Variants of an antibody Fv against a HigA antidote protein

The target is a bacterial HigA family addiction module antidote protein: MADKYPRRDPKRPPTHPGATLREDVLPAIGKTKREVASLLGISRQTLYDILNEKQPVTPEMAVRIGKLCGNGPTLWLNLQSSYDLWHAIRRVDTSKIPTLAAAASA

The starting Fv, with its heavy chain (HC) and light chain (LC) each numbered sequentially: VH: QVQLVQSGAEVKKPGSSVKVSCKASGYTSDYLNLSWVRQAPGQGLEYLGYILRLIDMINYNDKFKGRVTITADKSTSTAYMELSSLRSEDTAVYYCARLSGESQSLGLGVWGQGTMVTVSS VL: DVVMTQSPLSLPVTLGQPASISCRSSQSFDDKDDKDYFYWFQQRPGQSPRRLIYKVSNRDSGVPDRFSGSGSGTDFTLKISRVEAEDVGVYYCMQNLRAPPTFGQGTKLEIK

The two are predicted to dock like this:
Amino acid sequence: MADKYPRRDPKRPPTHPGATLREDVLPAIGKTKREVASLLGISRQTLYDILNEKQPVTPEMAVRIGKLCGNGPTLWLNLQSSYDLWHAIRRVDTSKIPTLAAAASA
Amino acid sequence: QVQLVQSGAEVKKPGSSVKVSCKASGYTSDYLNLSWVRQAPGQGLEYLGYILRLIDMINYNDKFKGRVTITADKSTSTAYMELSSLRSEDTAVYYCARLSGESQSLGLGVWGQGTMVTVSS
Amino acid sequence: DVVMTQSPLSLPVTLGQPASISCRSSQSFDDKDDKDYFYWFQQRPGQSPRRLIYKVSNRDSGVPDRFSGSGSGTDFTLKISRVEAEDVGVYYCMQNLRAPPTFGQGTKLEIK
């Protein structure tokens, strides 16, 4: 049963959680950015920075957004972590870091 | 290029239910997010509700709350809208639309081809 | 619900002439960001709606530059500088400032 399930392009970075808020959540719920910022208890500038992917969704922010959307903090934090990891893999030089686990035995 | 492909036309009797499907063709993301809009013959557009599958948010226009059920199957990239207790005034073309495409713009950027639902005795 | 009122509802136009469609909202768009939630759609005969303009004035991809949008507060306008045969159809404004999203009644553009 090959490929009933379309695949994400692995060369494209994972979607930043701010993009999910900007592109999917805000248009669907019909609340203004001002209203969302007020409900989250943050400044409009902080909200804009998250929506424009200039600022990460921190654990504290994941709690606030998860409460607002009713789906808890873990989803939002996982989205951010996936985004950050994809970029970190491509930025961090590991050529001088050895892999020790392959030599280990129980 | 994502396209939304909907199920075919349906003829239904009053009091029955209809379930319309909408499949994202050519590409699927983990973010299957769709709205449903209808258009009665010769009339304007009316919003029914949305599903944001990634974050499990579902919401309905209060006018239809209680008769509309929106669901999605992530494994097949398909969303469904079911309307129960059909009346003749539910005769309309039903559209699915993606809330955002690959752009940063807001609103209904990609639309399915529509599904005609006719409710007649 | 926010009511979007379009004028005119029927707009016969001679090919090559300008056209103008007005949309008035019962909810004012007072904040800078409120304009993010105003759209125009085009529906050609027998087709699905197509997003034409977003954020009041931004043309969607593939939309000719003869289309322009403007407005603020409660009053918004779609203009076509020179109507072509392919422009025949119904045009809808839409707000997503307050749930649920609501559309204008539509303006049917026809060639005389």
């Amino acid at each position: 049963m090959a490929d009933k399930y379309p695949r994400r392009d692995p060369k494209r970075p994972p979607t930043h959680p701010g993009a999910t808020l900007r592109e999917d959540v805000l248009p669907a719920i019909g609340k203004t950015k001002r209203e969302v910022a007020s409900l989250l208890g943050i400044s409009r500038q902080t909200l804009y920075d998250i929506l424009n992917e200039k600022q990460p969704v921190t654990p504290e922010m994941a709690v606030r957004i998860g409460k607002l959307c009713g789906n808890g903090p873990t989803l939002w934090l996982n989205l951010q972590s996936s985004y950050d990891l994809w970029h970190a893999i491509r930025r961090v030089d590991t050529s001088k870091i050895p892999t020790l686990a392959a030599a280990a035995s129980a | 290029q994502v396209q939304l492909v909907q199920s075919g036309a349906e003829v239904k009797k009053p009091g029955s239910s209809v379930k319309v499907s909408c499949k994202a063709s050519g590409y699927t993301s983990d973010y299957l997010n769709l709205s449903w809009v209808r258009q009665a013959p010769g009339q304007g557009l009316e919003y029914l509700g949305y599903i944001l599958r990634l974050i499990d948010m579902i919401n309905y226009n209060d006018k239809f709350k209680g008769r509309v059920t929106i669901t999605a199957d992530k494994s097949t990239s398909t969303a469904y809208m079911e309307l129960s207790s059909l009346r003749s005034e539910d005769t309309a073309v039903y559209y699915c639309a993606r809330l955002s495409g690959e752009s940063q713009s807001l609103g209904l950027g990609v639309w399915g081809q529509g599904t005609m639902v006719t409710v007649s005795s | 619900d926010v009511v979007m009122t379009q004028s005119p509802l029927s707009l016969p136009v001679t090919l090559g002439q300008p056209a103008s469609i007005s949309c008035r909202s019962s909810q004012s768009f007072d904040d800078k960001d409120d304009k993010d939630y105003f759209y125009w759609f085009q529906q050609r005969p027998g087709q699905s709606p197509r997003r034409l303009i977003y954020k009041v004035s931004n043309r969607d991809s593939g939309v000719p530059d003869r289309f322009s949008g403007s407005g603020s507060g409660t009053d918004f306008t779609l203009k076509i500088s020179r109507v072509e045969a392919e422009d025949v159809g119904v045009y809808y404004c839409m707000q997503n400032l307050r749930a649920p999203p609501t559309f204008g009644q539509g303006t049917k553009l026809e060639i005389k």

All structures and outcomes here are computed predictions, and none comes from an experiment.

Round 1. Does HC Y31S/LC L97D compromise recognition of the target?

Result: No, predicted recognition is about the same, and the starting design remains the reference, the best so far. HC Tyr31 in CDR-H1 rests against target Thr15, and LC Leu97 in CDR-L3 against target Thr32. Neither polar replacement keeps a steady contact, and the binder shifts, suggesting that these two contacts are dispensable here.

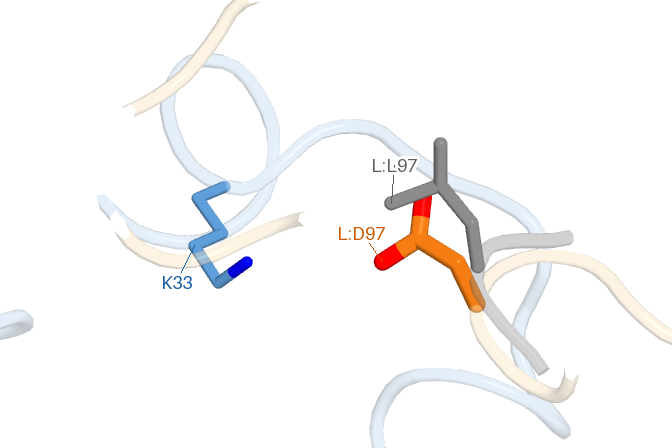
LC L97D near target Lys33, with the old binder laid onto the new pose, the old side chain gray, the new one orange and the target residue blue. These views use one predicted model apiece and draw its polar contacts as dashes; the discussion ignores those that don't recur across predictions.

Round 2. Does HC L99H/LC L97A make this a weaker binder?

Result: Not weaker, just equivalent in the prediction. In CDR-H3, HC His99 packs against target Asp24, which the leucine only brushes. LC Ala97 gives up the packing on target Thr32, and HC Leu106 leaves target Pro27. The gain and losses may cancel.

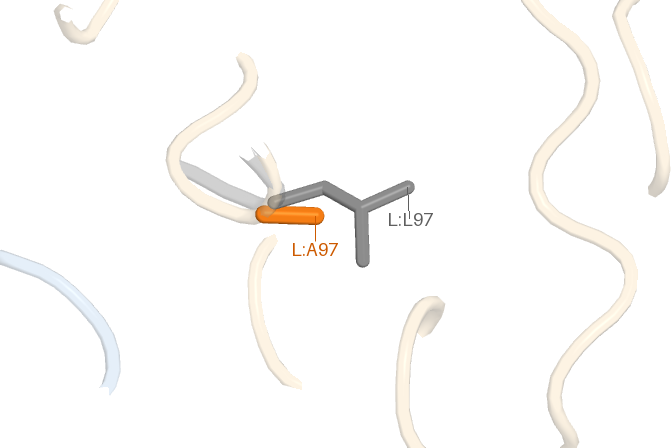
LC L97A, with the old binder overlaid on the new pose and no target residue close enough to draw.

Round 3. Does HC Y31T/LC D31Y make the Fv bind better?

Result: No, predicted binding stays about the same. HC Thr31 loses the contact with target Thr15. In CDR-L1, LC Asp31 forms salt bridges with target Arg34 and Arg44, whereas the neutral tyrosine only lies against Arg34. Those bridges appear not to be essential in this setting.

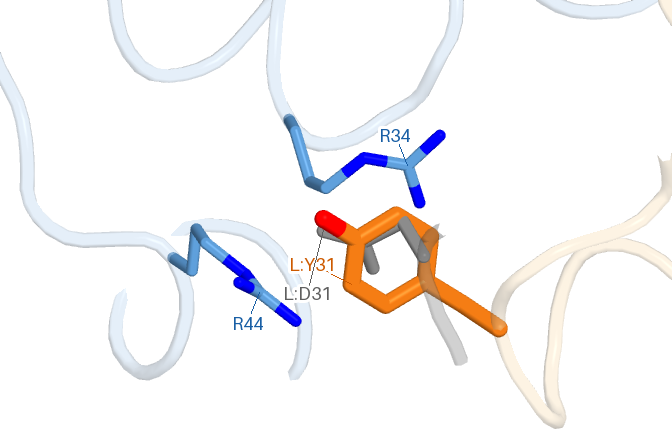
LC D31Y with target Arg34 and Arg44.

Round 4. Is HC Y27M/LC D36K/LC N96Y predicted to bind more strongly?

Result: No, it appears to bind more weakly. In the reference, HC Tyr27 grazes target Arg12, LC Asp36 pairs with target Lys33, and LC Asn96 hydrogen-bonds to the backbone of target Pro27. The variant cannot be placed reliably, so its contacts are unknown. Repulsion between lysines or crowding by the new tyrosine could be responsible.

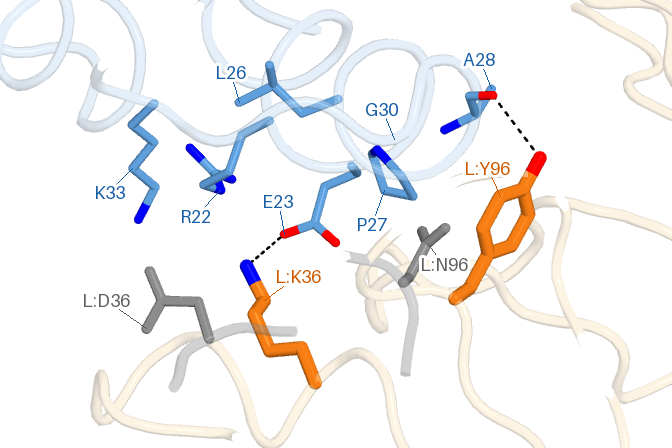
LC N96Y/LC D36K with target residues including Pro27 and Lys33.

Round 5. Does HC S100N/HC G107F/LC L97H give the target a stronger partner than the reference?

Result: No, an equivalent one is predicted. HC Asn100 hydrogen-bonds to target Asp24, which the serine scarcely reaches. HC Phe107 covers target Pro27, where glycine offers nothing, but HC Leu106 loses that same proline, so one nonpolar contact may simply replace another. LC His97 only skims target Thr32.

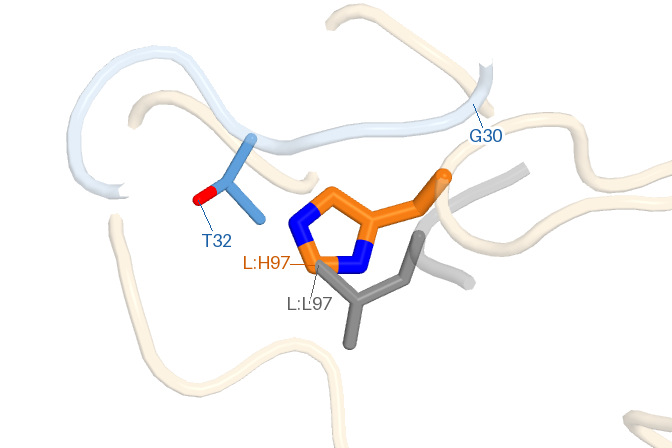
LC L97H with target Gly30 and Thr32.

Round 6. Does HC L52K/HC M57W compromise recognition?

Result: No, modelled recognition is essentially unaffected. In CDR-H2, HC Lys52 gains a salt bridge to target Asp24 but drops the leucine's packing on target Val25 and Ala28. HC Trp57 extends beyond the methionine's contact with target Cys69 to cover Val25, Ala28 and Ile29. The binder shifts, and lost LC bonds to target Arg34 and Pro27 may offset these gains.

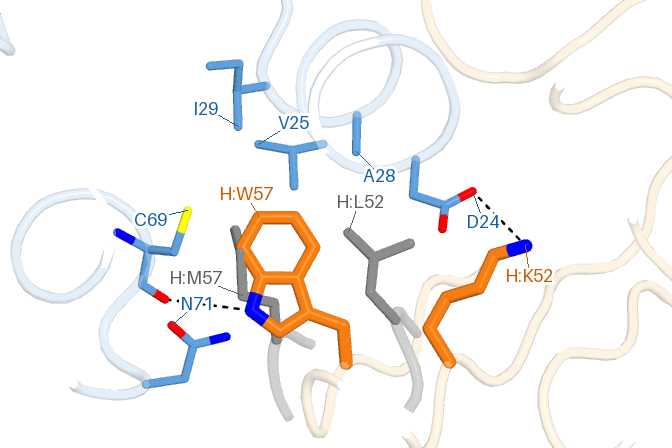
HC M57W/HC L52K with target Asp24, Val25, Ala28, Ile29 and Cys69.

Round 7. Would HC Y50R/HC L52Y/LC L97Y make this a weaker binder?

Result: Not weaker, just comparable by prediction. HC Arg50 loses the tyrosine's contact with target Ala28, HC Tyr52 keeps target Asp24 and Ala28 but not Val25, and LC Tyr97 leaves target Thr32. In the shifted pose, HC Leu54 reaches target Thr20 and LC Tyr37 bonds to the backbone of target Arg22, perhaps compensating.

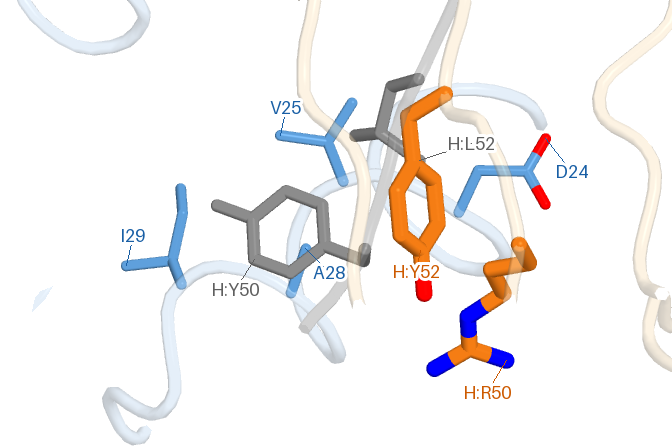
HC L52Y/HC Y50R with target Asp24, Val25, Ala28 and Ile29.

Round 8. Does HC Y31K/LC A99L make the Fv bind better?

Result: Yes, predicted binding goes up greatly, and this variant becomes the reference. LC Ala99 makes a backbone hydrogen bond with target Gly30. The leucine instead packs against target Ile29, while neighboring LC Arg98 bonds to the Gly30 backbone. HC Lys31 loses target Thr15 and finds no steady partner. A larger nonpolar side chain meeting an isoleucine is a plausible source of the gain, although neither mutation is tested alone.

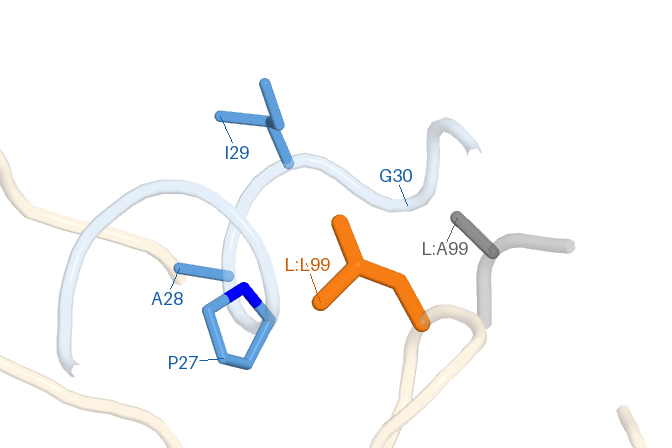
LC A99L with target Pro27, Ala28, Ile29 and Gly30.

Round 9. Is HC S105D/LC R98Q predicted to bind more strongly?

Result: No, it appears to bind far more weakly. LC Gln98 still bonds to the backbone of target Gly30 but lacks the charge for the arginine's salt bridge with target Glu35. HC Asp105 loses the serine's faint contact with target Glu23. The missing bridge is the more conspicuous change, though both may contribute.

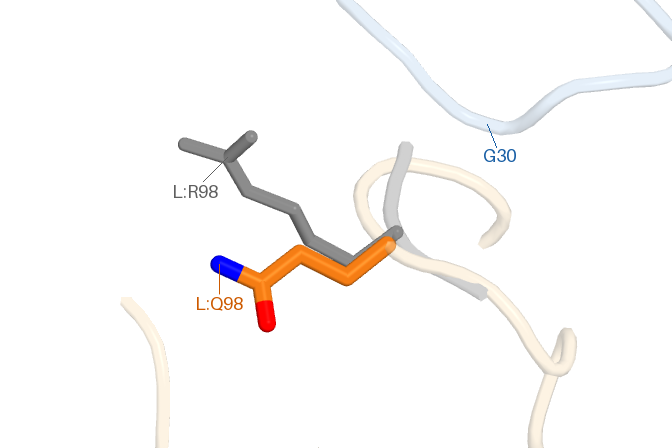
LC R98Q near target Gly30, with the old binder overlaid on the new pose.

Round 10. Does HC I55V/LC N96D give the target a stronger partner?

Result: No, a much weaker one is predicted. HC Val55 keeps the isoleucine's packing on target Leu75 and Trp76, and meets target Asn71 through a backbone hydrogen bond instead of packing. LC residue 96 only brushes target Pro27 either way. These modest contact changes do not explain so large a drop.

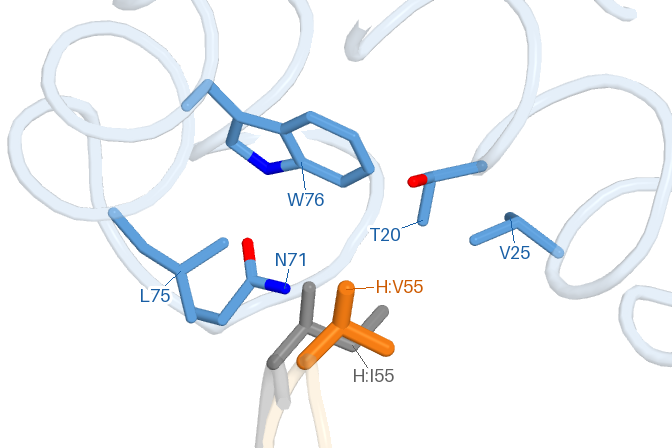
HC I55V with target Asn71, Leu75 and Trp76.

Round 11. Does HC Q104S/HC S105R compromise recognition?

Result: No, predicted recognition improves, and both mutations enter the reference. In CDR-H3, HC Gln104 hardly reaches target Glu23, whereas serine hydrogen-bonds to it through both backbone and side chain. HC residue 105 stays at the fringe of that glutamate. A short hydroxyl side chain may fit this helix better, and the arginine may add attraction from a distance.

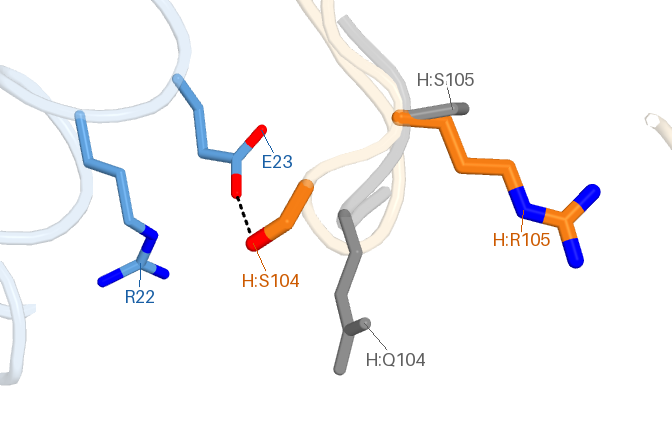
HC Q104S/HC S105R near target Arg22 and Glu23, with the old binder overlaid on the new pose.

Round 12. Does HC Y27D/HC G101Y make this a weaker binder?

Result: Yes, a far weaker binder in the prediction. In the current reference, HC Tyr27 lies against target Arg12 and hydrogen-bonds to it. Aspartate holds no steady contact despite its complementary charge. HC Tyr101 loses the glycine's backbone bond with target Glu23, possibly because the loop needs a small, flexible residue to approach the helix.

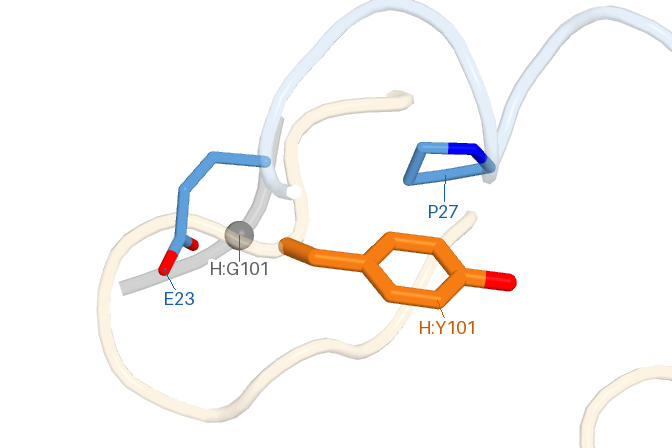
HC G101Y with target Glu23 and Pro27.

Round 13. Does LC D33Q/LC D36Q/LC R98L make the Fv bind better?

Result: No, it is predicted to bind far worse. In the reference, LC Asp33 contacts target Lys33 and hydrogen-bonds to target Tyr48, while LC Asp36 and LC Arg98 form salt bridges with target Lys33 and Glu35, respectively. The variant has no trustworthy modelled arrangement, so lost charge pairing is a likely explanation but only an inference.

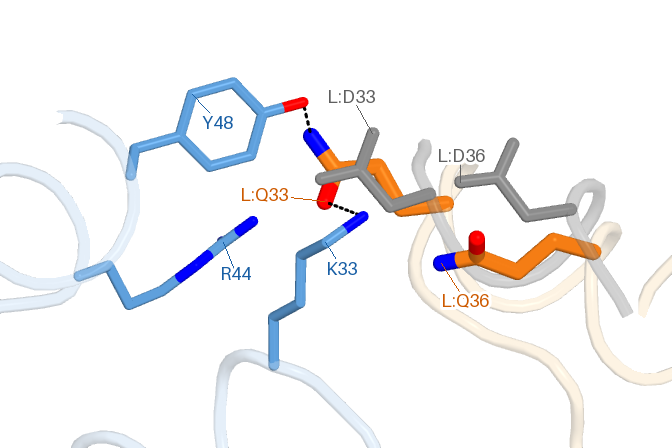
LC D33Q/LC D36Q with target Lys33, Arg44 and Tyr48.

Round 14. Is LC Y37L/LC R98L predicted to bind more strongly?

Result: No, it appears to bind much more weakly. LC residue 37 merely trades glancing contacts with target Leu26 and Lys33 for others with Lys31 and Thr32. LC Leu98 makes a backbone bond with target Gly30 but cannot pair with Glu35. As in round 9, a large drop accompanies the loss of this bridge.

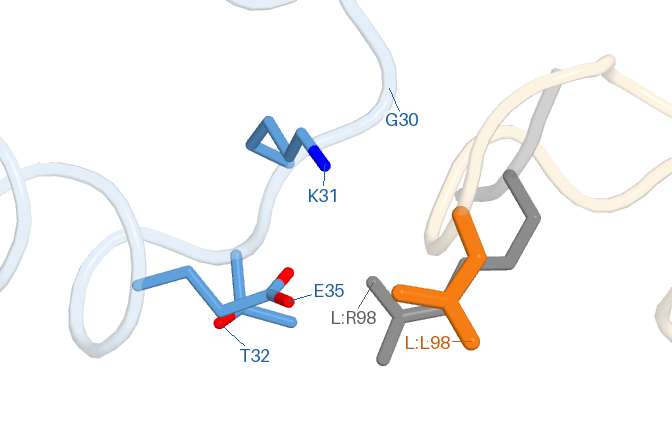
LC R98L with target Gly30, Lys31, Thr32 and Glu35.

Round 15. Does HC K31Y/HC N33L/HC S103K give the target a stronger partner?

Result: Yes, a stronger partner is predicted, and all three mutations carry forward. HC Lys31 has by now formed a salt bridge with target Asp24, which tyrosine gives up for a light touch on target Pro6. HC Asn33 hydrogen-bonds to that same aspartate, while leucine bonds to it through the backbone and also packs against target Asp24, Pro27 and Ala28. HC Lys103 turns a marginal contact with target Glu23 into a backbone hydrogen bond. Broader coverage of the helix may outweigh the lost bridge, but the pose also shifts and no single mutation can take the credit.

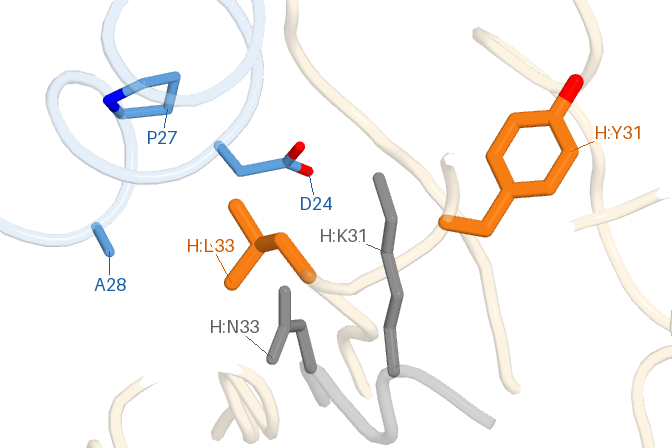
HC N33L/HC K31Y with target Asp24, Pro27 and Ala28.

Round 16. Does HC R53V/HC L54D compromise recognition?

Result: Yes, predicted recognition is compromised. HC residue 53 has no steady target contact before or after. HC Leu54 sits against target Leu75, which the aspartate only grazes. A carboxylate is probably a poor match for this hydrophobic surface, although an indirect role for the arginine remains possible.

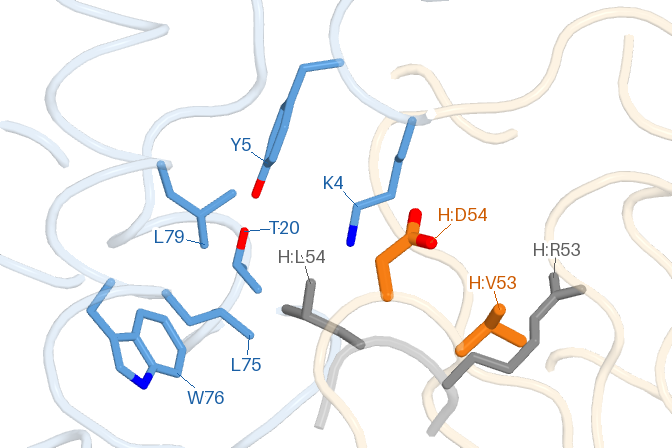
HC L54D/HC R53V with target residues including Thr20, Leu75, Trp76 and Leu79.

Round 17. Would HC E102S/HC R105E make this a weaker binder?

Result: Not weaker; it is predicted to be stronger, and it becomes the reference. HC Ser102 gives up the glutamate's packing on target Arg22 and salt bridge with target Lys33, but keeps the backbone bond to target Glu23 and adds one from its hydroxyl. HC Arg105 only skims target Thr15, whereas Glu105 pairs with target Arg12. Moving the loop's negative charge away from a glutamate and toward an arginine plausibly suits this surface.

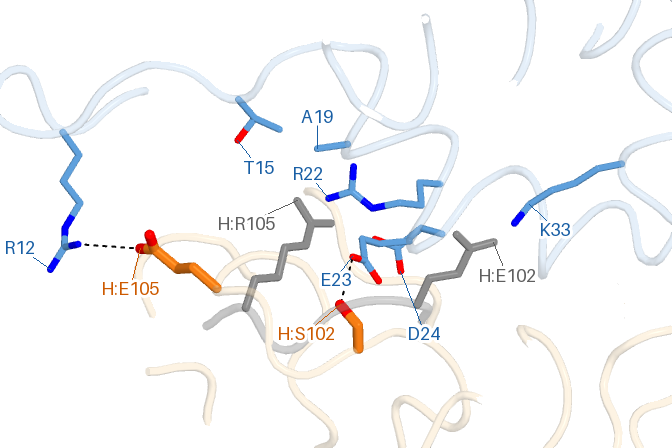
HC E102S/HC R105E with target residues including Arg12, Arg22, Glu23 and Lys33.

The best design overall comes from round 17 and carries HC N33L/HC E102S/HC S103K/HC Q104S/HC S105E/LC A99L. Its interface is modelled with confidence, and it is predicted to bind far better than the start.

Its sequence: VH: QVQLVQSGAEVKKPGSSVKVSCKASGYTSDYLLLSWVRQAPGQGLEYLGYILRLIDMINYNDKFKGRVTITADKSTSTAYMELSSLRSEDTAVYYCARLSGSKSELGLGVWGQGTMVTVSS VL: DVVMTQSPLSLPVTLGQPASISCRSSQSFDDKDDKDYFYWFQQRPGQSPRRLIYKVSNRDSGVPDRFSGSGSGTDFTLKISRVEAEDVGVYYCMQNLRLPPTFGQGTKLEIK

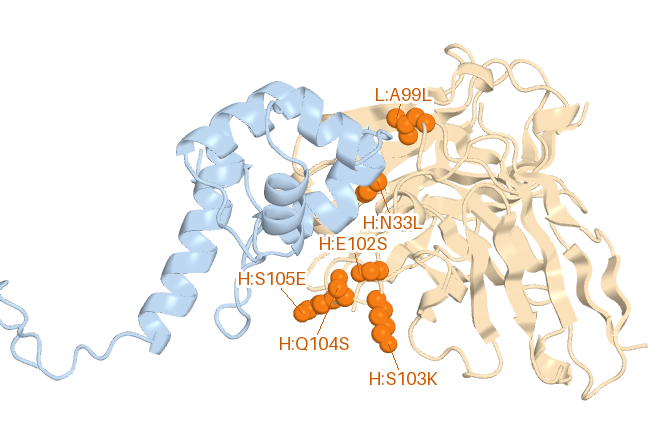
The whole final complex, with the target pale blue, the binder pale orange and side chains that differ from the start as orange spheres.

For this target, the predictions favor nonpolar packing flanked by matched charges. Leucines at HC 33 and LC 99 cover the target between Asp24 and Gly30, while HC Leu54 and Ile55 meet the hydrophobic patch around target Leu75 and Trp76. Near target Glu23, they favor small residues: glycine at HC 101 and hydrogen-bonding serines at HC 102 and 104. Target Arg12 takes HC Tyr27 and Glu105, target Lys33 takes LC Asp33 and Asp36, and target Glu35 takes LC Arg98. HC 31 and LC 97 appear tolerant of varied side chains.

The predictions disfavor variants that neutralize LC Arg98, remove the acid at LC 36, put bulk at HC 101 or place aspartate at HC 27 or 54, as well as both variants that replace LC Asn96. Because every round combines mutations, each of these preferences is an inference about a position within its combination.